# Mutating a minibinder against the thioesterase YciA

The target is the bacterial acyl-CoA thioester hydrolase YciA: MNEFEQEDPIPQGDLALQITALPRETNGFGDIYGGWLVAQMDLAGTAMASRIAGGRVATVAIDRMAFLVPVAVGAQLSFYTQTVAVGRSSVRLLVEVWSDDPLTSEWRKVTEAVFVFVAIDASGRTRPLATRA

The starting design is an 86-residue minibinder: MSKREKIIEKLMEELLPLAEELAKRRIKELEEEYDVELVPLSTQKVAIPNPKDPNEVTVVVRLIYKNLKKPGRYVFITVGEPVNFS

Co-folded model of the target and the binder:
């Protein structure tokens, strides 16, 4: 009926991680929020990639990073993953970070990047993904 | 300490030396290919629950290196493994 109103953008992937950005989060990684945010994106991607692989994974690359909106202290951050490709031993995920605006409750995409993860065995060697069905 | 916490801690202990071995290889490769000097900064150990299944947790160990030649640049070596507590 009223399709002329702007719809808020919504995340496209699966929720992988939710965290609150705290004042002290930069102290453990040095002095930049950008580096902290990339670290959290890596955690979200690792969690999802490990579920897809059904086992151990390691991050091998970060590809096509975009920083769109600064992150405020106290913001609730939600990390979504969308599978871009699955290779013989690798999972490539688009990781999107979304935050709510505390005043308007509007969702905004803060950043996104493509992360590449590989399945590894107990000794850390690359292994094929087990799922064939 | 609960059973779940003991299992998570044991897996973190297994993953740490693996992450260290992967980091040695990766840091060496980066220093050979690029003009960087990477030194250890910190280690992070975390358990990340699956929002859709509270019995599934990914255990993660991450090593963080900073680049002495370009302040504010970091390299992460991250290993994760899922655990199901069903």
């Amino acid at each position: 009926m009223n399709e002329f109103e702007q719809e808020d953008p919504i995340p496209q992937g699966d929720l992988a991680l939710q965290i609150t950005a705290l004042p002290r989060e930069t102290n453990g990684f040095g002095d930049i929020y950008g580096g902290w945010l990339v670290a959290q994106m890596d955690l979200a991607g690792t969690a999802m990639a490990s579920r897809i692989a059904g086992g151990r994974v390691a991050t091998v690359a970060i590809d096509r990073m975009a920083f769109l909106v600064p992150v405020a202290v106290g913001a609730q951050l939600s990390f979504y993953t969308q599978t871009v490709a699955v290779g013989r031993s690798s999972v490539r995920l688009l990781v999107e970070v979304w935050s709510d605006d505390p005043l308007t409750s509007e969702w905004r995409k803060v950043t996104e990047a493509v992360f590449v993860f590989v399945a590894i065995d107990a000794s850390g060697r690359t292994r094929p993904l087990a799922t064939r069905a | 300490m609960s059973k779940r916490e003991k299992i998570i801690e044991k897996l973190m202990e297994e993953l740490l030396p693996l992450a260290e071995e992967l980091a040695k290889r990766r840091i060496k490769e980066l220093e050979e290919e690029y003009d960087v000097e990477l030194v250890p900064l910190s280690t992070q150990k975390v358990a990340i629950p699956n929002p859709k299944d509270p019995n599934e947790v990914t255990v993660v160990v991450r090593l963080i290196y900073k680049n002495l030649k370009k302040p504010g640049r970091y390299v992460f070596i991250t290993v994760g493994e899922p655990v199901n507590f069903s």

The site centres on a target helix bearing Ala39, Asp42, Leu43, Ala47, Ser50 and Arg51, beside loop residue Arg56 and the strand that follows it. The binder lays three strands over this surface, while its helix reaches target Arg56. All structures and outcomes here are computed, not measured.

Each round mutates the best binder so far, called the parent sequence.

## Round 1: Pro82Glu

Problem: Pro82, on the binder's third strand, rests against target Ser50 and Gly55. What does glutamate do here?

Solution: Predicted binding is reduced, and no reliable pose emerges. Compact, rigid proline probably suits this spot better than a flexible, charged side chain.

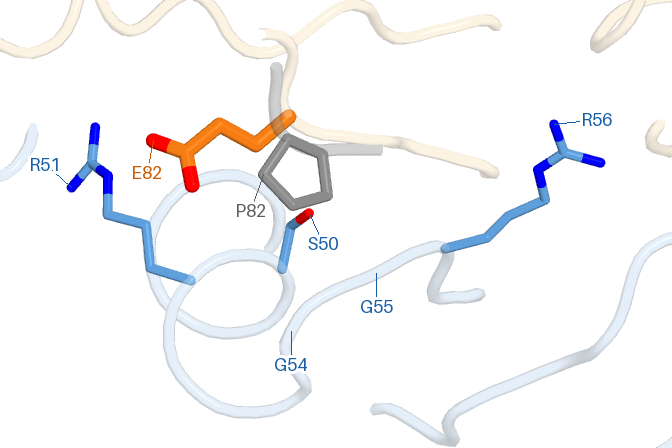
Pro82Glu near target Ser50, Gly55 and Arg56, with the old side chain gray, the new one orange and target residues blue. Dashes in these pictures mark polar contacts in a single prediction; the text goes by what most predictions agree on, which may be fewer bonds.

## Round 2: Thr58Asp

Problem: On the second strand, Thr58 hydrogen-bonds to target Ser50 and the Ala47 backbone. How does aspartate compare?

Solution: It underperforms badly in silico and cannot be placed confidently. Aspartate cannot donate a hydrogen bond as a hydroxyl does, and burying its charge is probably costly.

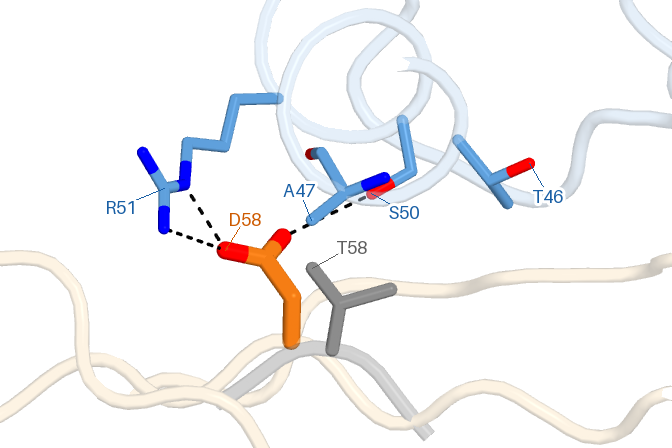
Thr58Asp beside target Ala47, Ser50 and Arg51.

## Round 3: Leu18Gln, Thr58Ser and Phe76Tyr

Problem: Helix residue Leu18 touches target Arg56 and Gly124, Thr58 bonds to target Ala47 and Ser50, and third-strand Phe76 covers target Val38 and Ala39. What follows from changing all three?

Solution: Predicted binding is improved, and all three enter the parent sequence. Gln18 hydrogen-bonds to target Arg56 and the Ala122 backbone. Ser58 keeps threonine's bonds and adds one to target Arg51, while Tyr76 pairs backbones with target Ala61. The added hydrogen bonds may explain the gain, but no single mutation can be credited.

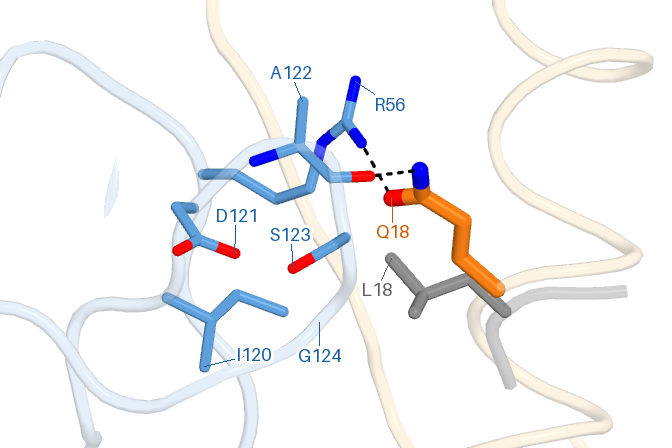
Leu18Gln with target Arg56 and the Ile120 to Gly124 loop.

## Round 4: Leu68Pro

Problem: Leu68 lies in a binder loop without lasting target contact. Does proline matter here?

Solution: The modelled interaction gets stronger, and the mutation is kept. Pro68 makes no lasting contact either, though binder Arg73 now meets target Asp63. Proline may act indirectly by stiffening the loop.

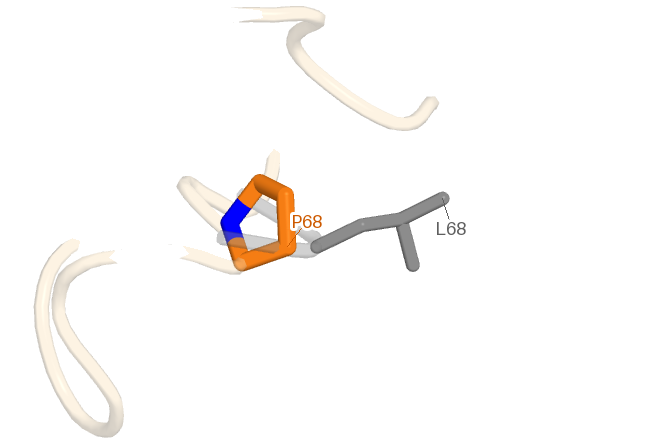
Leu68Pro, with no target residue close enough to draw.

## Round 5: Val60Lys

Problem: The binder's second-strand Val60 sits against target Leu43 and Thr46. How does lysine fare?

Solution: It is expected to reduce affinity sharply, and yields no dependable pose. The likely cause is a long, charged side chain forced onto a largely nonpolar patch.

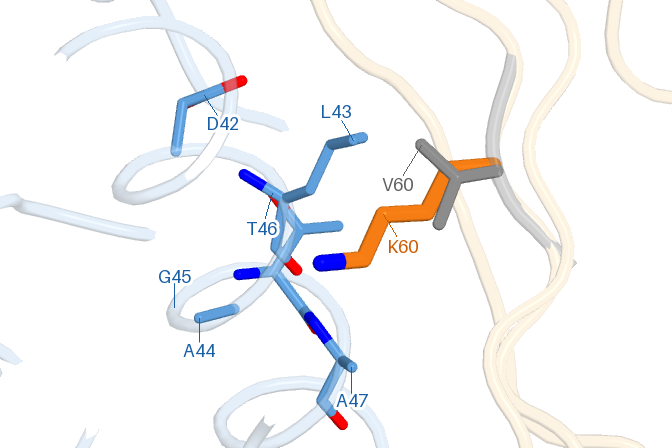
Val60Lys laid onto the earlier pose, near target Leu43, Thr46 and Ala47.

## Round 6: Tyr76Leu

Problem: Tyr76 contacts target Phe29, Val38, Ala39 and Ala61 and hydrogen-bonds to the Gly35 backbone. What does leucine change?

Solution: Predicted binding is essentially unchanged, so tyrosine stays. Leucine retains the backbone pairing with target Ala61 and touches target Phe29, Ala39 and Asp42, suggesting that a nonaromatic hydrophobic residue suffices.

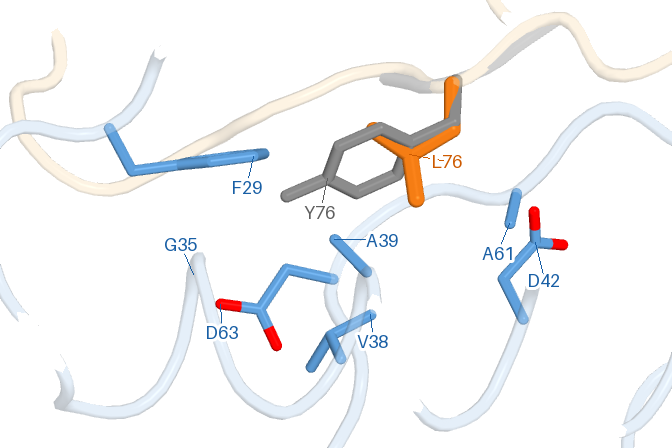
Tyr76Leu among target Phe29, Gly35, Ala39 and Ala61.

## Round 7: Glu14Gln

Problem: Glu14, on the binder helix, forms a salt bridge with target Arg56. What happens with its neutral counterpart?

Solution: The modelled interaction gets much weaker. Gln14 holds no persistent contact, and binder contacts with target Ile62 and Asp63 also disappear. Since the side chains are similar in size, the lost charge is the probable cause.

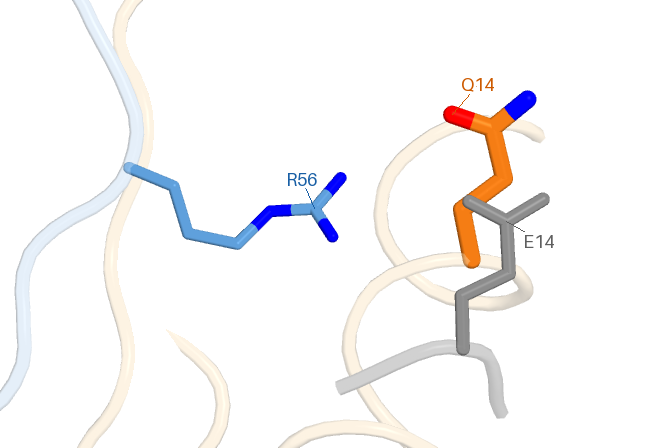
Glu14Gln beside target Arg56.

## Round 8: Tyr34Ile, Arg62Trp and Pro82Leu

Problem: Helix residue Tyr34 grazes target Ile62 and Arg64. Second-strand Arg62 contacts target Ala39 and Leu43 and forms a salt bridge with Asp42, while Pro82 meets target Ser50 and Gly55. How does this more hydrophobic trio perform?

Solution: It underperforms heavily in silico, with no trustworthy pose. Tryptophan may crowd the target helix, and replacing Pro82 may hurt again, but the effects cannot be separated.

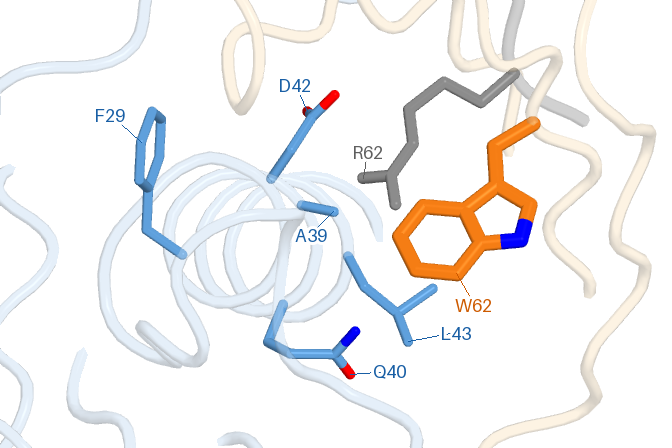
Arg62Trp near target Ala39, Asp42 and Leu43.

## Round 9: Arg62Ala

Problem: Besides its salt bridge with target Asp42, Arg62 hydrogen-bonds to the target's Ala39 backbone. What does trimming it to alanine do?

Solution: Predicted binding is greatly improved, and Ala62 joins the parent sequence. It only brushes target Leu43, but binder Val60 now reaches target Ala47, Thr78 leans on target Asp42, and Gln18 meets target Gly124. Removing bulk plausibly lets the sheet settle closer, outweighing the lost bonds.

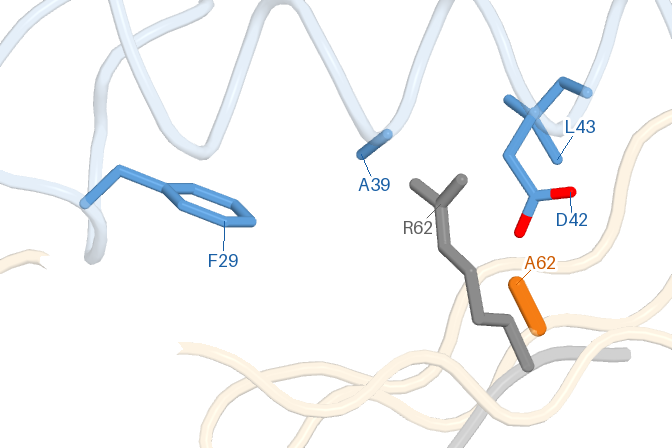
Arg62Ala near target Phe29, Ala39, Asp42 and Leu43.

## Round 10: Glu81Gln

Problem: Third-strand Glu81 forms a salt bridge with target Arg56. Does neutralizing it matter?

Solution: Predicted binding is about the same, and glutamate remains. Gln81 still lies against target Arg56 and hydrogen-bonds to it, which apparently compensates.

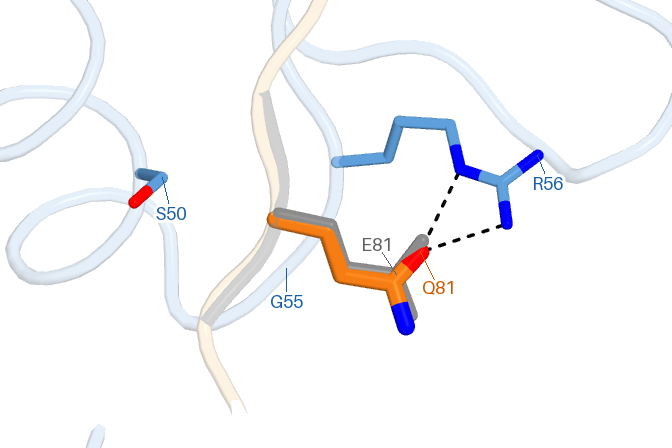
Glu81Gln with target Ser50, Gly55 and Arg56.

## Round 11: Ser58Val

Problem: Ser58 hydrogen-bonds to target Ala47, Ser50 and Arg51. How does valine compare?

Solution: The modelled interaction becomes far weaker. Valine touches target Ala47 and Arg51 without those bonds, and the backbones of binder Ile48 and Pro49 lose their bonds to target Arg51. Together with Thr58Asp, this suggests a need for a small hydroxyl side chain.

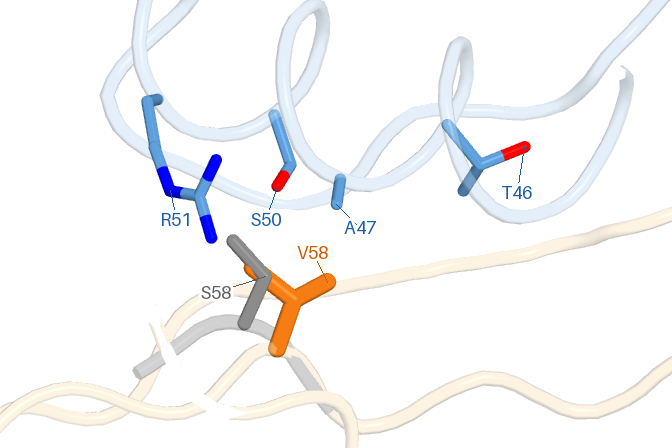
Ser58Val beside target Ala47, Ser50 and Arg51.

## Round 12: Ile48Leu

Problem: First-strand Ile48 covers target Leu43 and Ala47, and its backbone bonds to target Arg51. What does its isomer do?

Solution: The two perform about equally in silico, so isoleucine stays. Leucine reproduces these contacts, implying that hydrophobic character matters more than branching.

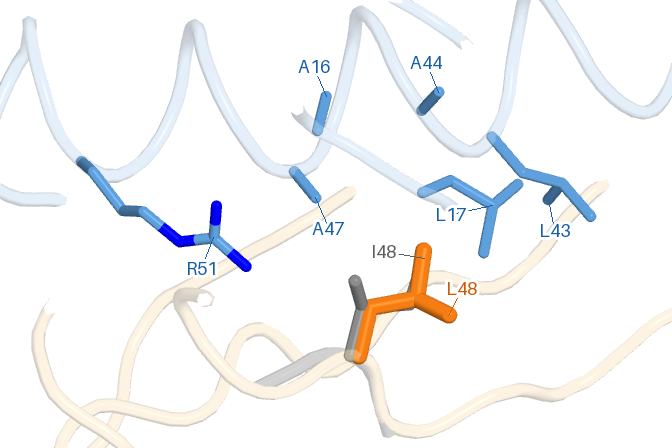
Ile48Leu against target Leu43, Ala47 and Arg51.

## Round 13: Leu41Asp

Problem: First-strand Leu41 rests on target Gly28 and Phe29. What is the effect of aspartate?

Solution: Predicted binding is greatly reduced. Asp41 makes no stable contact, perhaps because a carboxylate is a poor neighbour for the target's aromatic ring.

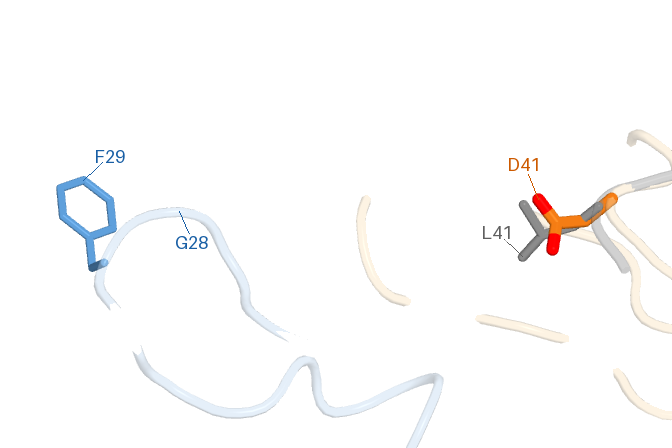
Leu41Asp near target Gly28 and Phe29.

## Round 14: Glu14Asn, Leu15Phe and Ser42Phe

Problem: In the current parent sequence, Glu14 only skims target Arg56, while its helix neighbour Leu15 presses against that arginine. First-strand Ser42 has no regular partner. How does the combination fare?

Solution: It is expected to reduce affinity severely, and its pose is uncertain. Lost charge and added bulk near target Arg56 are plausible causes, though neither is isolated.

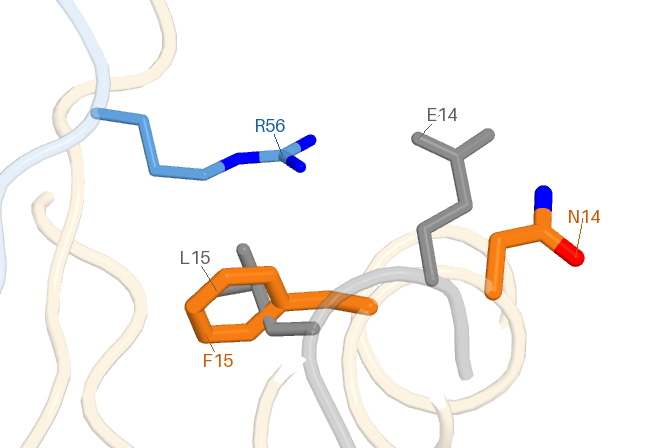
Leu15Phe and Glu14Asn laid onto the earlier pose, beside target Arg56.

## Round 15: Leu41Val

Problem: Leu41 still touches target Gly28 and Phe29. What happens with the shorter valine?

Solution: Predicted binding is roughly unchanged, and leucine is retained. Valine also loses these contacts, so their loss alone cannot explain Leu41Asp. Aspartate's charge or poor strand propensity is the likelier reason.

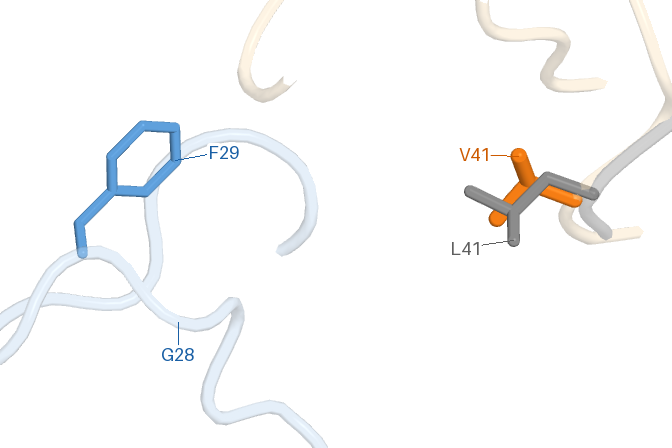
Leu41Val near target Gly28 and Phe29.

## Round 16: Tyr76Ile, Gly80Thr and Glu81Lys

Problem: Along the third strand, Tyr76 meets target Gly35, Val38 and Ala39, Gly80 pairs backbones with target Val57, and Glu81 pairs charges with target Arg56. What does replacing all three do?

Solution: The variant underperforms by a wide margin in silico, without a credible pose. Lysine may repel target Arg56, and threonine may crowd the strand pairing, but their shares are unknown.

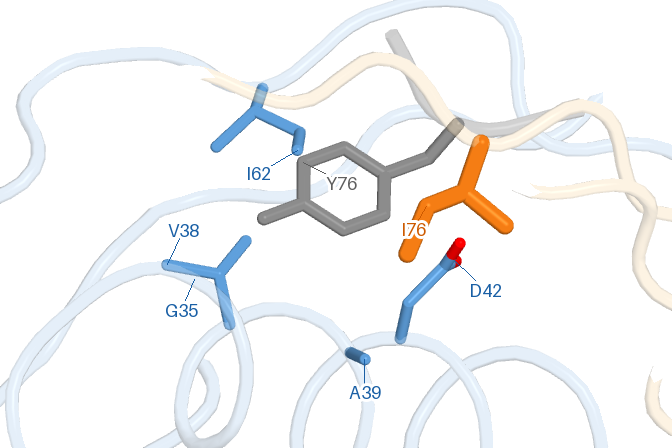
Tyr76Ile laid onto the earlier pose, near target Gly35, Val38 and Ala39.

## The final design

The best design carries Leu18Gln, Thr58Ser, Arg62Ala, Leu68Pro and Phe76Tyr, and far outperforms the start in silico: MSKREKIIEKLMEELLPQAEELAKRRIKELEEEYDVELVPLSTQKVAIPNPKDPNEVSVVVALIYKNPKKPGRYVYITVGEPVNFS

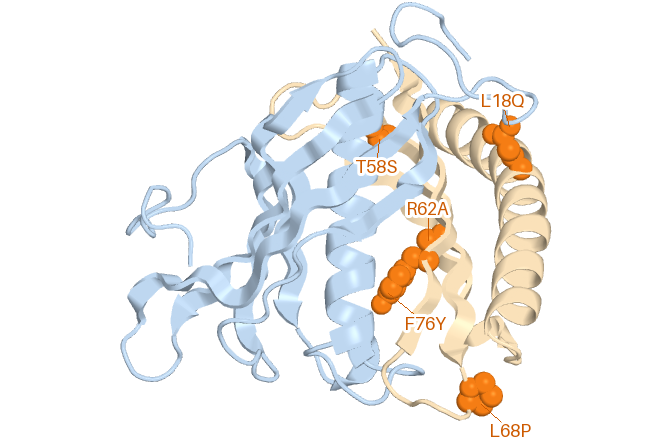
The final complex, with the target pale blue, the binder pale orange and mutated side chains as orange spheres.

## What this target wants

The predictions favor a sheet that pairs with target Thr59 and Val57 through binder Thr78 and Gly80, and covers target Leu43 and Ala47 with aliphatic residues at binder positions 48 and 60. They favor a small hydroxyl at 58, alanine at 62, tyrosine or leucine at 76, and prolines at 68 and 82. Around target Arg56, the preferred binder has an acid at 14 and glutamate or glutamine at 81, with Gln18 possibly helping.

The modelled results argue against aspartate at binder position 41 or 58, valine at 58, lysine at 60 and bulk at 62, even when that bulk supplies a salt bridge.